User: The target is a PTS EIIA type-4 domain-containing protein from Bacillota, and the binder is an 83-residue minibinder. How does the starting design sit on it?

Target: MKERRTVIATHGTLAEGFRSALSIIAGADGVEAYNCYTTEDFNLQSTIDQIMKKHDPETEELFVFTDLFGGSVNNGFVKALQDYRFHLITNTSLGLLIDFHLTQPEVETLKAKLLTNEFNAVYCNDLIGSMSGIEEDL

Starting design: GESAAERIRRLMRFLIEVAAEPMRFDLANAIRLFQRESGGALTEDELFERAIERIEFDDADEEIRRLLRRAFDEALAEVRAEQ

Computed backbone of the complex, before any changes:
């Protein structure tokens, strides 16, 4: 059984806000929060490298939740999918994070929940295959 | 079949086409930052290259760069209208 690791990364201190609320509401601990672009010299790639430094996908299931589809934070993690194996979820919300923590879903269950638009969040790993059809239809 | 790099390239193109609003905000913020940092000394082309690097598109191919340039031009016009 792999260890589960939850990372939240957002523009500004929203990630810490999510982590703090999860701690209060759900008793969560060990959730990592990365407050991106809080300084002018912030470097997202350095932050991603820090997150991935200890990540071994054979022993760890890594879930990264970002704030905004199409935003630079999420774009950086989308690019990281070419080099690392992890699960990327964007347009995250407090409701999604609470549900994720309390139910501890298997990946396929999480993906199914996201497809129903219950949380208005997006699982980014699979977008490439389905987007070919969407692009042609649009 | 398709390499990881090709897959990510298709995803990046999709993001530009369907998530233009968040991208424009991040580009505008990058423009403000680099104009301030340089004292207005960067050419538009230099500013473009710095801006797309900051939003994680520095490795985009020529086709993706054309799409990014359109979004950049809109962001730059917005920044100039504020000034």
């Amino acid at each position: 059984m792999k260890e589960r690791r939850t990372v939240i990364a957002t523009h500004g201190t929203l990630a810490e806000g999510f982590r703090s609320a999860l701690s209060i509401i759900a008793g969560a601990d060990g959730v990592e929060a990365y407050n991106c672009y809080t300084t002018e010299d912030f470097n997202l790639q350095s932050t991603i490298d820090q997150i991935m430094k200890k990540h071994d996908p054979e022993t760890e299931e890594l879930f990264v939740f970002t704030d905004l589809f199409g935003g630079s934070v999420n774009n950086g993690f989308v690019k990281a999918l070419q080099d690392y194996r992890f699960h990327l979820i964007t347009n995250t919300s407090l409701g999604l994070l609470i549900d994720f923590h309390l139910t501890q879903p298997e990946v396929e269950t999480l993906k199914a929940k996201l497809l129903t638009n219950e949380f208005n969040a997006v699982y980014c790993n699979d977008l490439i295959g389905s987007m070919s059809g969407i692009e042609e239809d649009l | 079949g398709e390499s990881a790099a090709e897959r990510i390239r298709r995803l990046m193109r999709f993001l530009i086409e369907v998530a233009a609003e968040p991208m424009r905000f991040d580009l505008a913020n990058a423009i403000r930052l680099f104009q301030r940092e340089s004292g207005g000394a960067l050419t538009e082309d230099e500013l473009f290259e710095r801006a797309i690097e900051r939003i994680e598109f520095d490795d985009a191919d020529e086709e993706i760069r054309r799409l990014l340039r359109r979004a950049f031009d809109e962001a730059l016009a917005e920044v100039r209208a504020e000034q």

Advisor: Mostly through its first helix. Binder Leu11 lies against target Val78, while binder Phe14, Leu15, Val18 and Ala19 gather around target Phe69. Binder Asp26 hydrogen-bonds to target His11 and Ser72, and binder Arg36 forms a salt bridge with target Glu40. The second helix and the following loop reach target Tyr37, Asn75 and Lys79. All structures here are models, and binding effects are predicted from them rather than measured.

User: What happens with Met12 to Leu, Phe14 to Tyr and Pro22 to Asn in the binder?

Advisor: This mutant is predicted to bind better and becomes the best design so far. Met12 has no steady contact, whereas Leu12 nestles against target Asn75, Val78 and Lys79. Asn22 stays on target Leu68 and adds a hydrogen bond to the backbone of target Phe69, a residue Tyr14 only grazes. The pose also shifts, so no single mutation can take the credit.

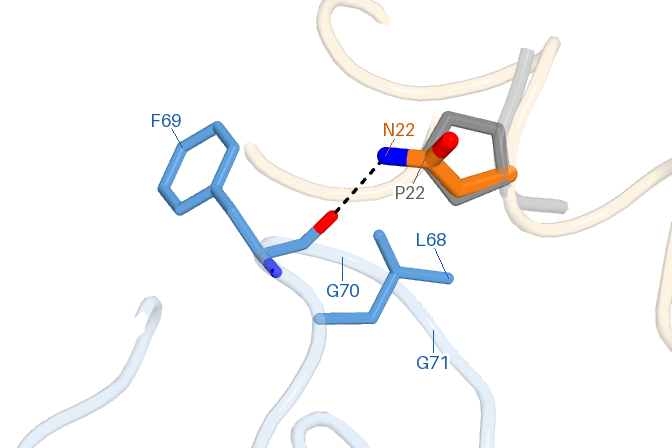
Pro22 to Asn, with the old side chain gray, the new one orange and target Leu68, Phe69, Gly70 and Gly71 blue. Dashes in these pictures mark polar contacts in a single prediction; a bond that most other predictions lack is treated as absent in the text.

User: What about Leu12 to Met, Asn22 to Pro and Leu33 to Val?

Advisor: It ranks lower, so the mutations are dropped. In a shifted pose, Met12 misses target Asn75, Pro22 cannot donate the hydrogen bond to target Phe69, and the shorter Val33 loses target Glu40. Any of these losses may contribute.

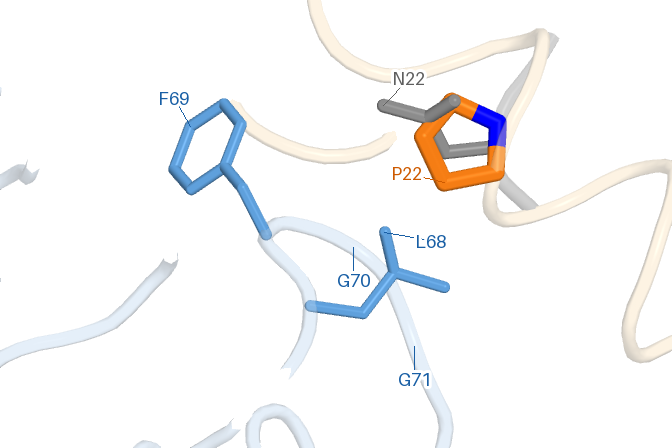
Asn22 to Pro by target Leu68, Phe69 and Gly70, with the old binder laid onto the new pose.

User: And Ile55 to Val?

Advisor: The predicted effect is positive, and Val55 is kept. Either side chain on the second helix touches target Ser72, but binder Met23 now moves from target Gly71 to Ser72. Trimming one carbon may give that methionine room to settle.

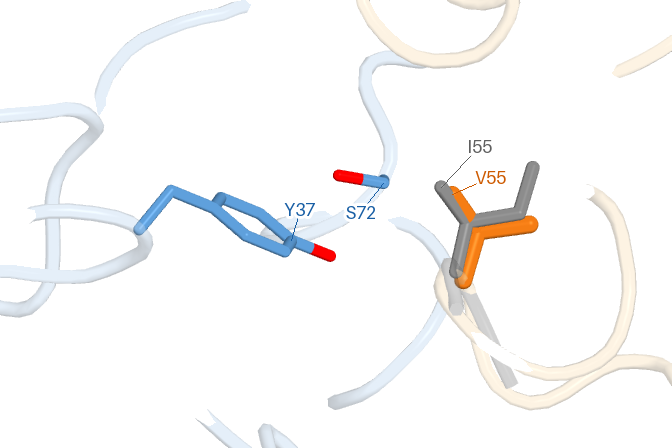
Ile55 to Val beside target Tyr37 and Ser72.

User: How do Met23 to Glu, Leu33 to Val and Glu56 to Gly fare?

Advisor: Predicted binding is weaker, and the best design so far stands. Glu23 gains a hydrogen bond to target Asn75, but Val33 hardly reaches target Glu40. In the loop, Gly56 gives up side-chain contacts with target Leu44 and Gln45, while the nearby binder backbone gains hydrogen bonds. This mutant alone cannot show where the cost lies.

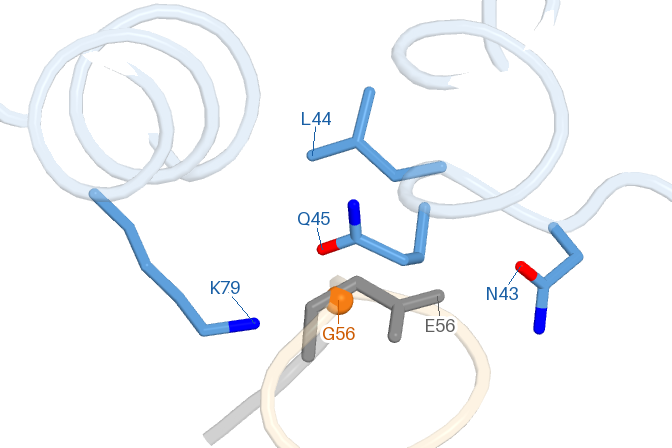
Glu56 to Gly near target Asn43, Leu44, Gln45 and Lys79.

User: What does Met23 to Glu do alone?

Advisor: It ranks far lower and is discarded. This first-helix position trades packing against target Ser72 for a hydrogen bond to target Asn75. Partly burying a carboxylate means stripping away water, a cost the new bond probably fails to repay.

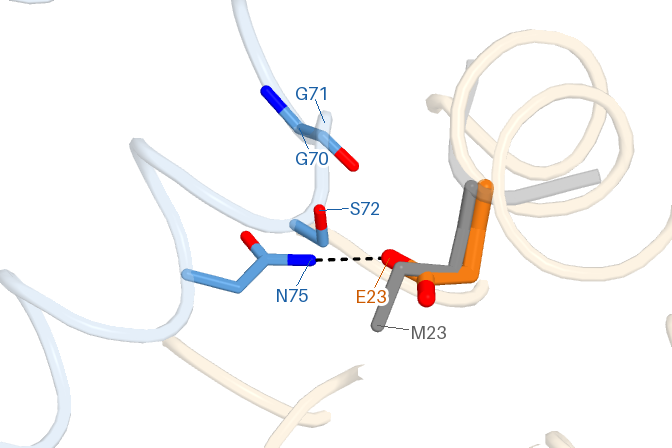
Met23 to Glu beside target Gly70, Gly71, Ser72 and Asn75.

User: Suppose Met23 to Glu comes with Leu33 to Val and Glu37 to Arg?

Advisor: That mutant is predicted to bind worse than the best design so far and is set aside. Arg37 removes a negative charge near target Glu40 and rests against that residue, as does Val33. Glu23 again swaps packing for a hydrogen bond and, given its effect alone, is the likely burden.

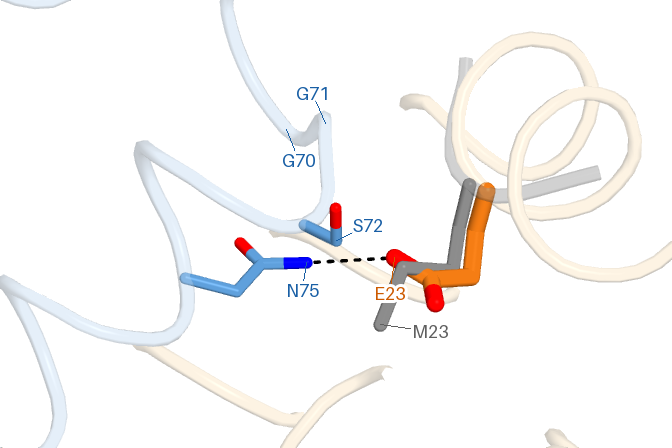
Met23 to Glu near target Ser72 and Asn75.

User: What about Phe57 to Ile with Asp59 to Glu?

Advisor: The predicted effect is negative, so neither stays. Ile57 only brushes target Asn75, where the ring rests before mutation, and Glu59 loses the salt bridge to target Lys79 despite keeping its charge. Binder Glu56 also loses its hydrogen bonds, suggesting that the loop is sensitive to side-chain shape and length.

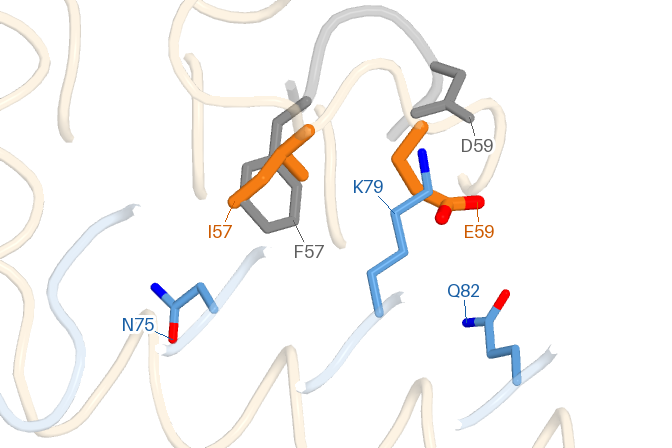
Phe57 to Ile and Asp59 to Glu by target Asn75, Lys79 and Gln82.

User: And Ile8 to Leu, Glu56 to Arg and Phe57 to Met?

Advisor: This mutant ranks far lower and is not kept. It cannot be placed reliably on the target, so there are no new contacts to explain the result. Arg56 could be repelled by target Lys79, but that is conjecture.

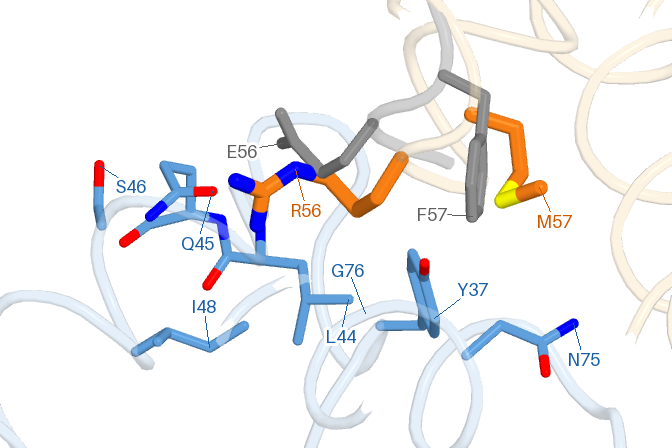
Glu56 to Arg and Phe57 to Met near target Leu44, Gln45 and Asn75, with the mutant laid onto the earlier pose.

User: What does Leu12 to Ile do?

Advisor: Predicted binding is far weaker, so Leu12 stays. Leucine fits against target Asn75, Val78 and Lys79, whereas isoleucine merely skims target Val78 and Gln82. The two are equal in size and similarly hydrophobic, so branching next to the backbone probably puts the bulk out of reach of this patch.

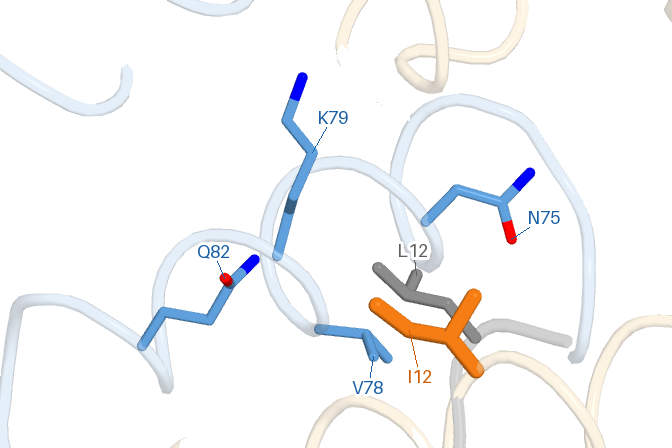
Leu12 to Ile beside target Asn75, Val78, Lys79 and Gln82.

User: How about Glu37 to Arg with Glu56 to Gly?

Advisor: The pair ranks higher, giving a new best design so far. Arg37 replaces a like-charge encounter with target Glu40 by a hydrogen bond to its backbone and a salt bridge to target Asp41. Gly56 keeps its backbone bond to target Lys79, and the backbones of binder Glu53 and Arg54 now bond to target Asn43 and Leu44, perhaps because glycine allows a closer approach. Both mutations appear earlier in lower-ranking mutants, where Glu23 may mask a benefit.

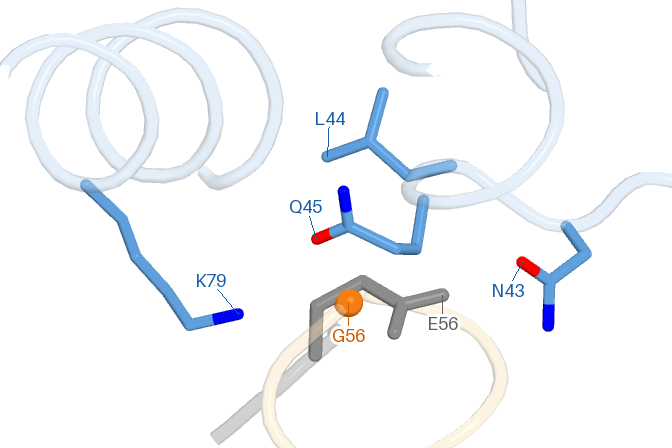
Glu56 to Gly beside target Asn43, Leu44, Gln45 and Lys79.

User: And Met23 to Glu on this background?

Advisor: It is predicted to bind worse, and Met23 remains. Glu23 touches target Ser72 as well as bonding to target Asn75, but the binder's loop loses its backbone bond to target Lys79 and its contact with target Gly76. Since the Ser72 contact survives here, charge burial seems a better general explanation than lost packing.

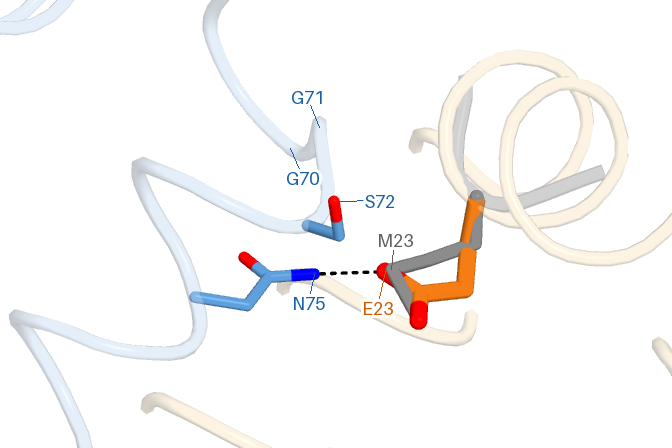
Met23 to Glu among target Gly70, Gly71, Ser72 and Asn75.

User: What follows from Leu11 to Arg, Leu15 to Glu and Glu53 to Asp?

Advisor: The predicted effect is strongly negative, and none is retained. Glu15 gains a hydrogen bond to the backbone of target Gly70, and Asp53 gains one to target Asn43. However, charged residues replace the leucines covering target Phe69 and Val78, which probably suits that hydrophobic surface poorly.

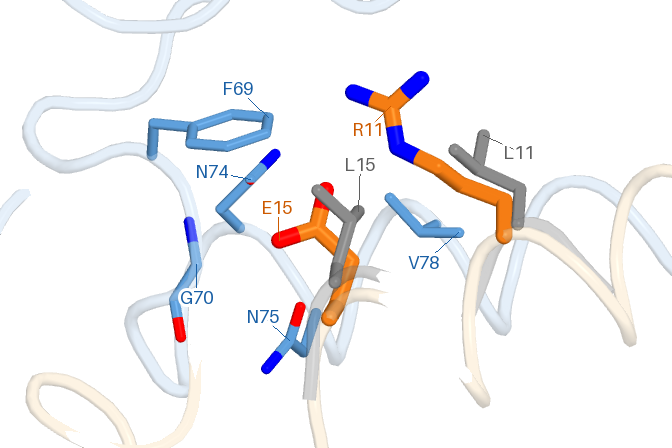
Leu15 to Glu and Leu11 to Arg by target Phe69, Gly70, Asn75 and Val78.

User: And Leu11 to Met with Leu12 to Met?

Advisor: This ranks lower, so both leucines stay. Each methionine still touches target Val78, and position 12 exchanges target Asn75 for Lys79. Such similar contacts explain little, though a flexible methionine may cost more to hold in place.

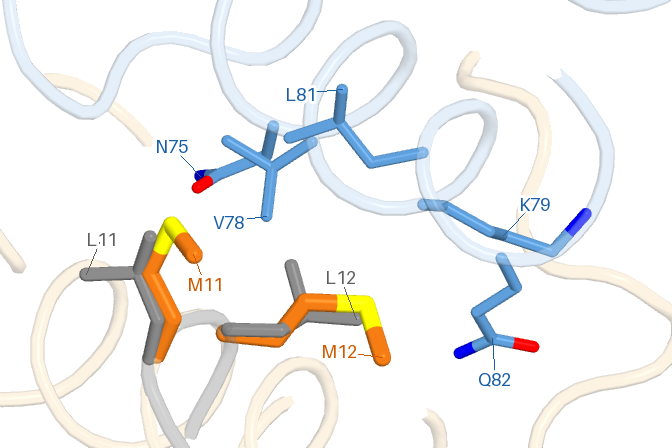
Leu12 to Met and Leu11 to Met near target Asn75, Val78 and Lys79.

User: What about Ile8 to Leu, Val55 to Trp and Phe57 to His?

Advisor: Predicted binding is much weaker, and the mutant is dropped. Leu8 trades target Leu81 for Lys79. Trp55 leaves target Tyr37 and reaches target Asn75, which binder His57 and Leu12 no longer touch. Leu12 also loses target Val78, so the bulky indole may be displacing useful packing, though its effect is not isolated.

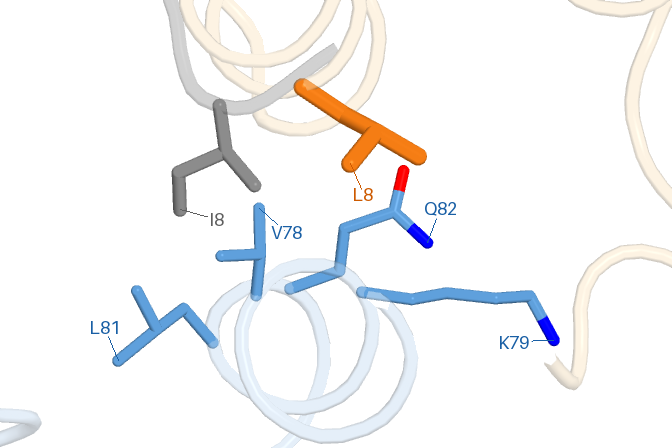
Ile8 to Leu beside target Val78, Lys79, Leu81 and Gln82.

User: How do Leu15 to Ile, Asn22 to Trp and Phe57 to Met fare?

Advisor: This mutant is predicted to bind better, and all three mutations carry forward. Ile15 preserves the packing against target Phe69 and Val78. Trp22 gives up the hydrogen bond to target Phe69 and lies over target Leu68 and Gly70, where glycine's lack of a side chain may leave room for a broad ring. Met57 holds target Asn75 and Lys79, and binder Arg9 gains a hydrogen bond to target Gln82. Their separate contributions are unknown.

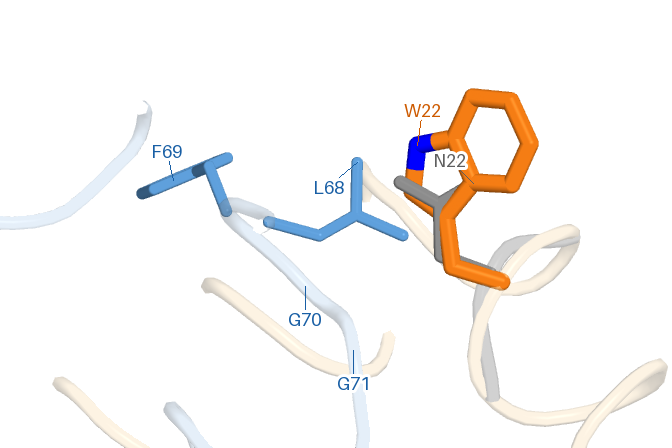
Asn22 to Trp by target Leu68, Phe69, Gly70 and Gly71.

User: And Leu12 to Arg, Ile16 to Phe and Asp59 to Ser?

Advisor: The mutant ranks far lower, leaving the best design so far unchanged. Arg12 loses target Asn75 and brings a positive charge beside target Lys79, while Ser59 reduces the salt bridge with that lysine to a hydrogen bond. Phe16 finds no stable partner. A poorer charge balance around the lysine is a plausible cause.

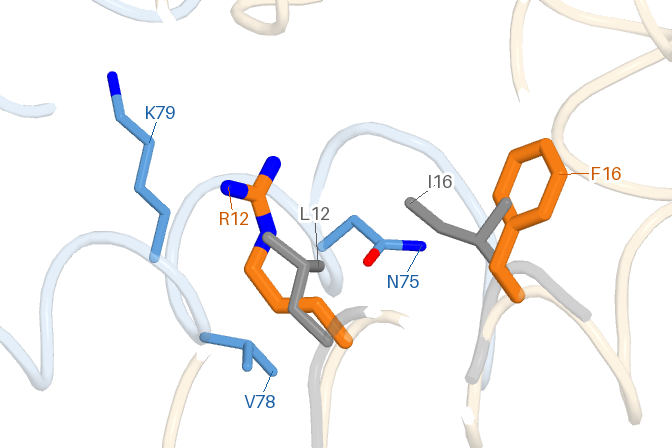
Leu12 to Arg and Ile16 to Phe near target Asn75, Val78 and Lys79.

User: What about Met23 to Arg with Met57 to Trp?

Advisor: It is predicted to bind far worse, and neither is adopted. Arg23 leaves target Ser72 and makes only glancing contacts, while Trp57 keeps target Lys79 but loses Asn75. Binder Leu12 and Trp22 also shed contacts, suggesting that the larger side chains disturb the surrounding fit.

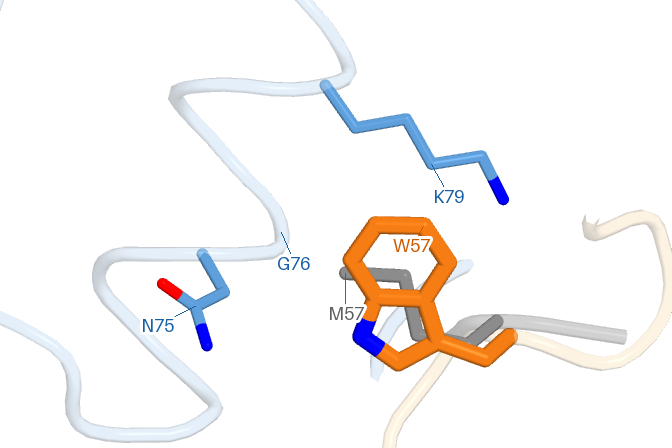
Met57 to Trp beside target Asn75, Gly76 and Lys79.

User: Which design is best overall?

Advisor: The one carrying Leu12, Tyr14, Ile15, Trp22, Arg37, Val55, Gly56 and Met57. It ranks far higher than the start, and its interface is predicted with confidence.

Final design: GESAAERIRRLLRYIIEVAAEWMRFDLANAIRLFQRRSGGALTEDELFERAIERVGMDDADEEIRRLLRRAFDEALAEVRAEQ

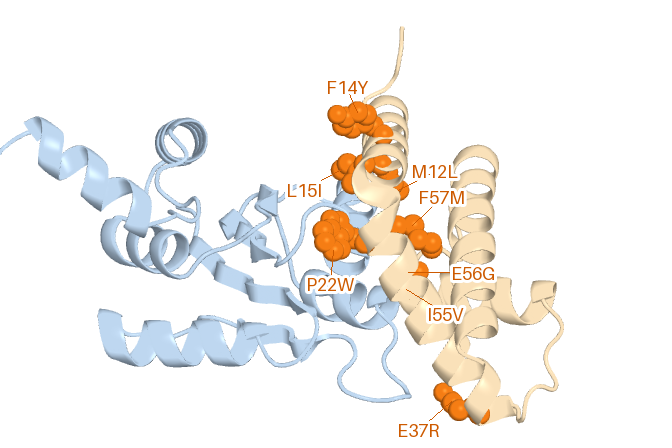
The final complex, with the target pale blue, the binder pale orange and side chains that differ from the start as orange spheres.

User: What does this target want from a binder?

Advisor: The predictions favor a hydrophobic face on the first helix: Leu11, Leu12 and leucine or isoleucine at 15 over target Val78 and Phe69, with Met23 against target Ser72. Single mutations support Leu12, Met23 and the compact Val55 most directly. Trp22 over target Leu68 and Gly70, Arg37 by target Glu40 and Asp41, and Gly56 and Met57 in the loop are favored only as parts of combinations.

Polar contacts complete the modelled interface, with binder Asp59 paired to target Lys79. Binder Asp26 bonds to target His11 and Ser72, and binder Arg36 to target Glu40, although no mutant tests those two positions.

The predictions argue against charge at binder positions 11, 12, 15 and 23, isoleucine at 12 and, more tentatively, tryptophan at 55 or 57. Where a nonpolar side chain already fits, they favor keeping it over a charged replacement, even one that adds a hydrogen bond.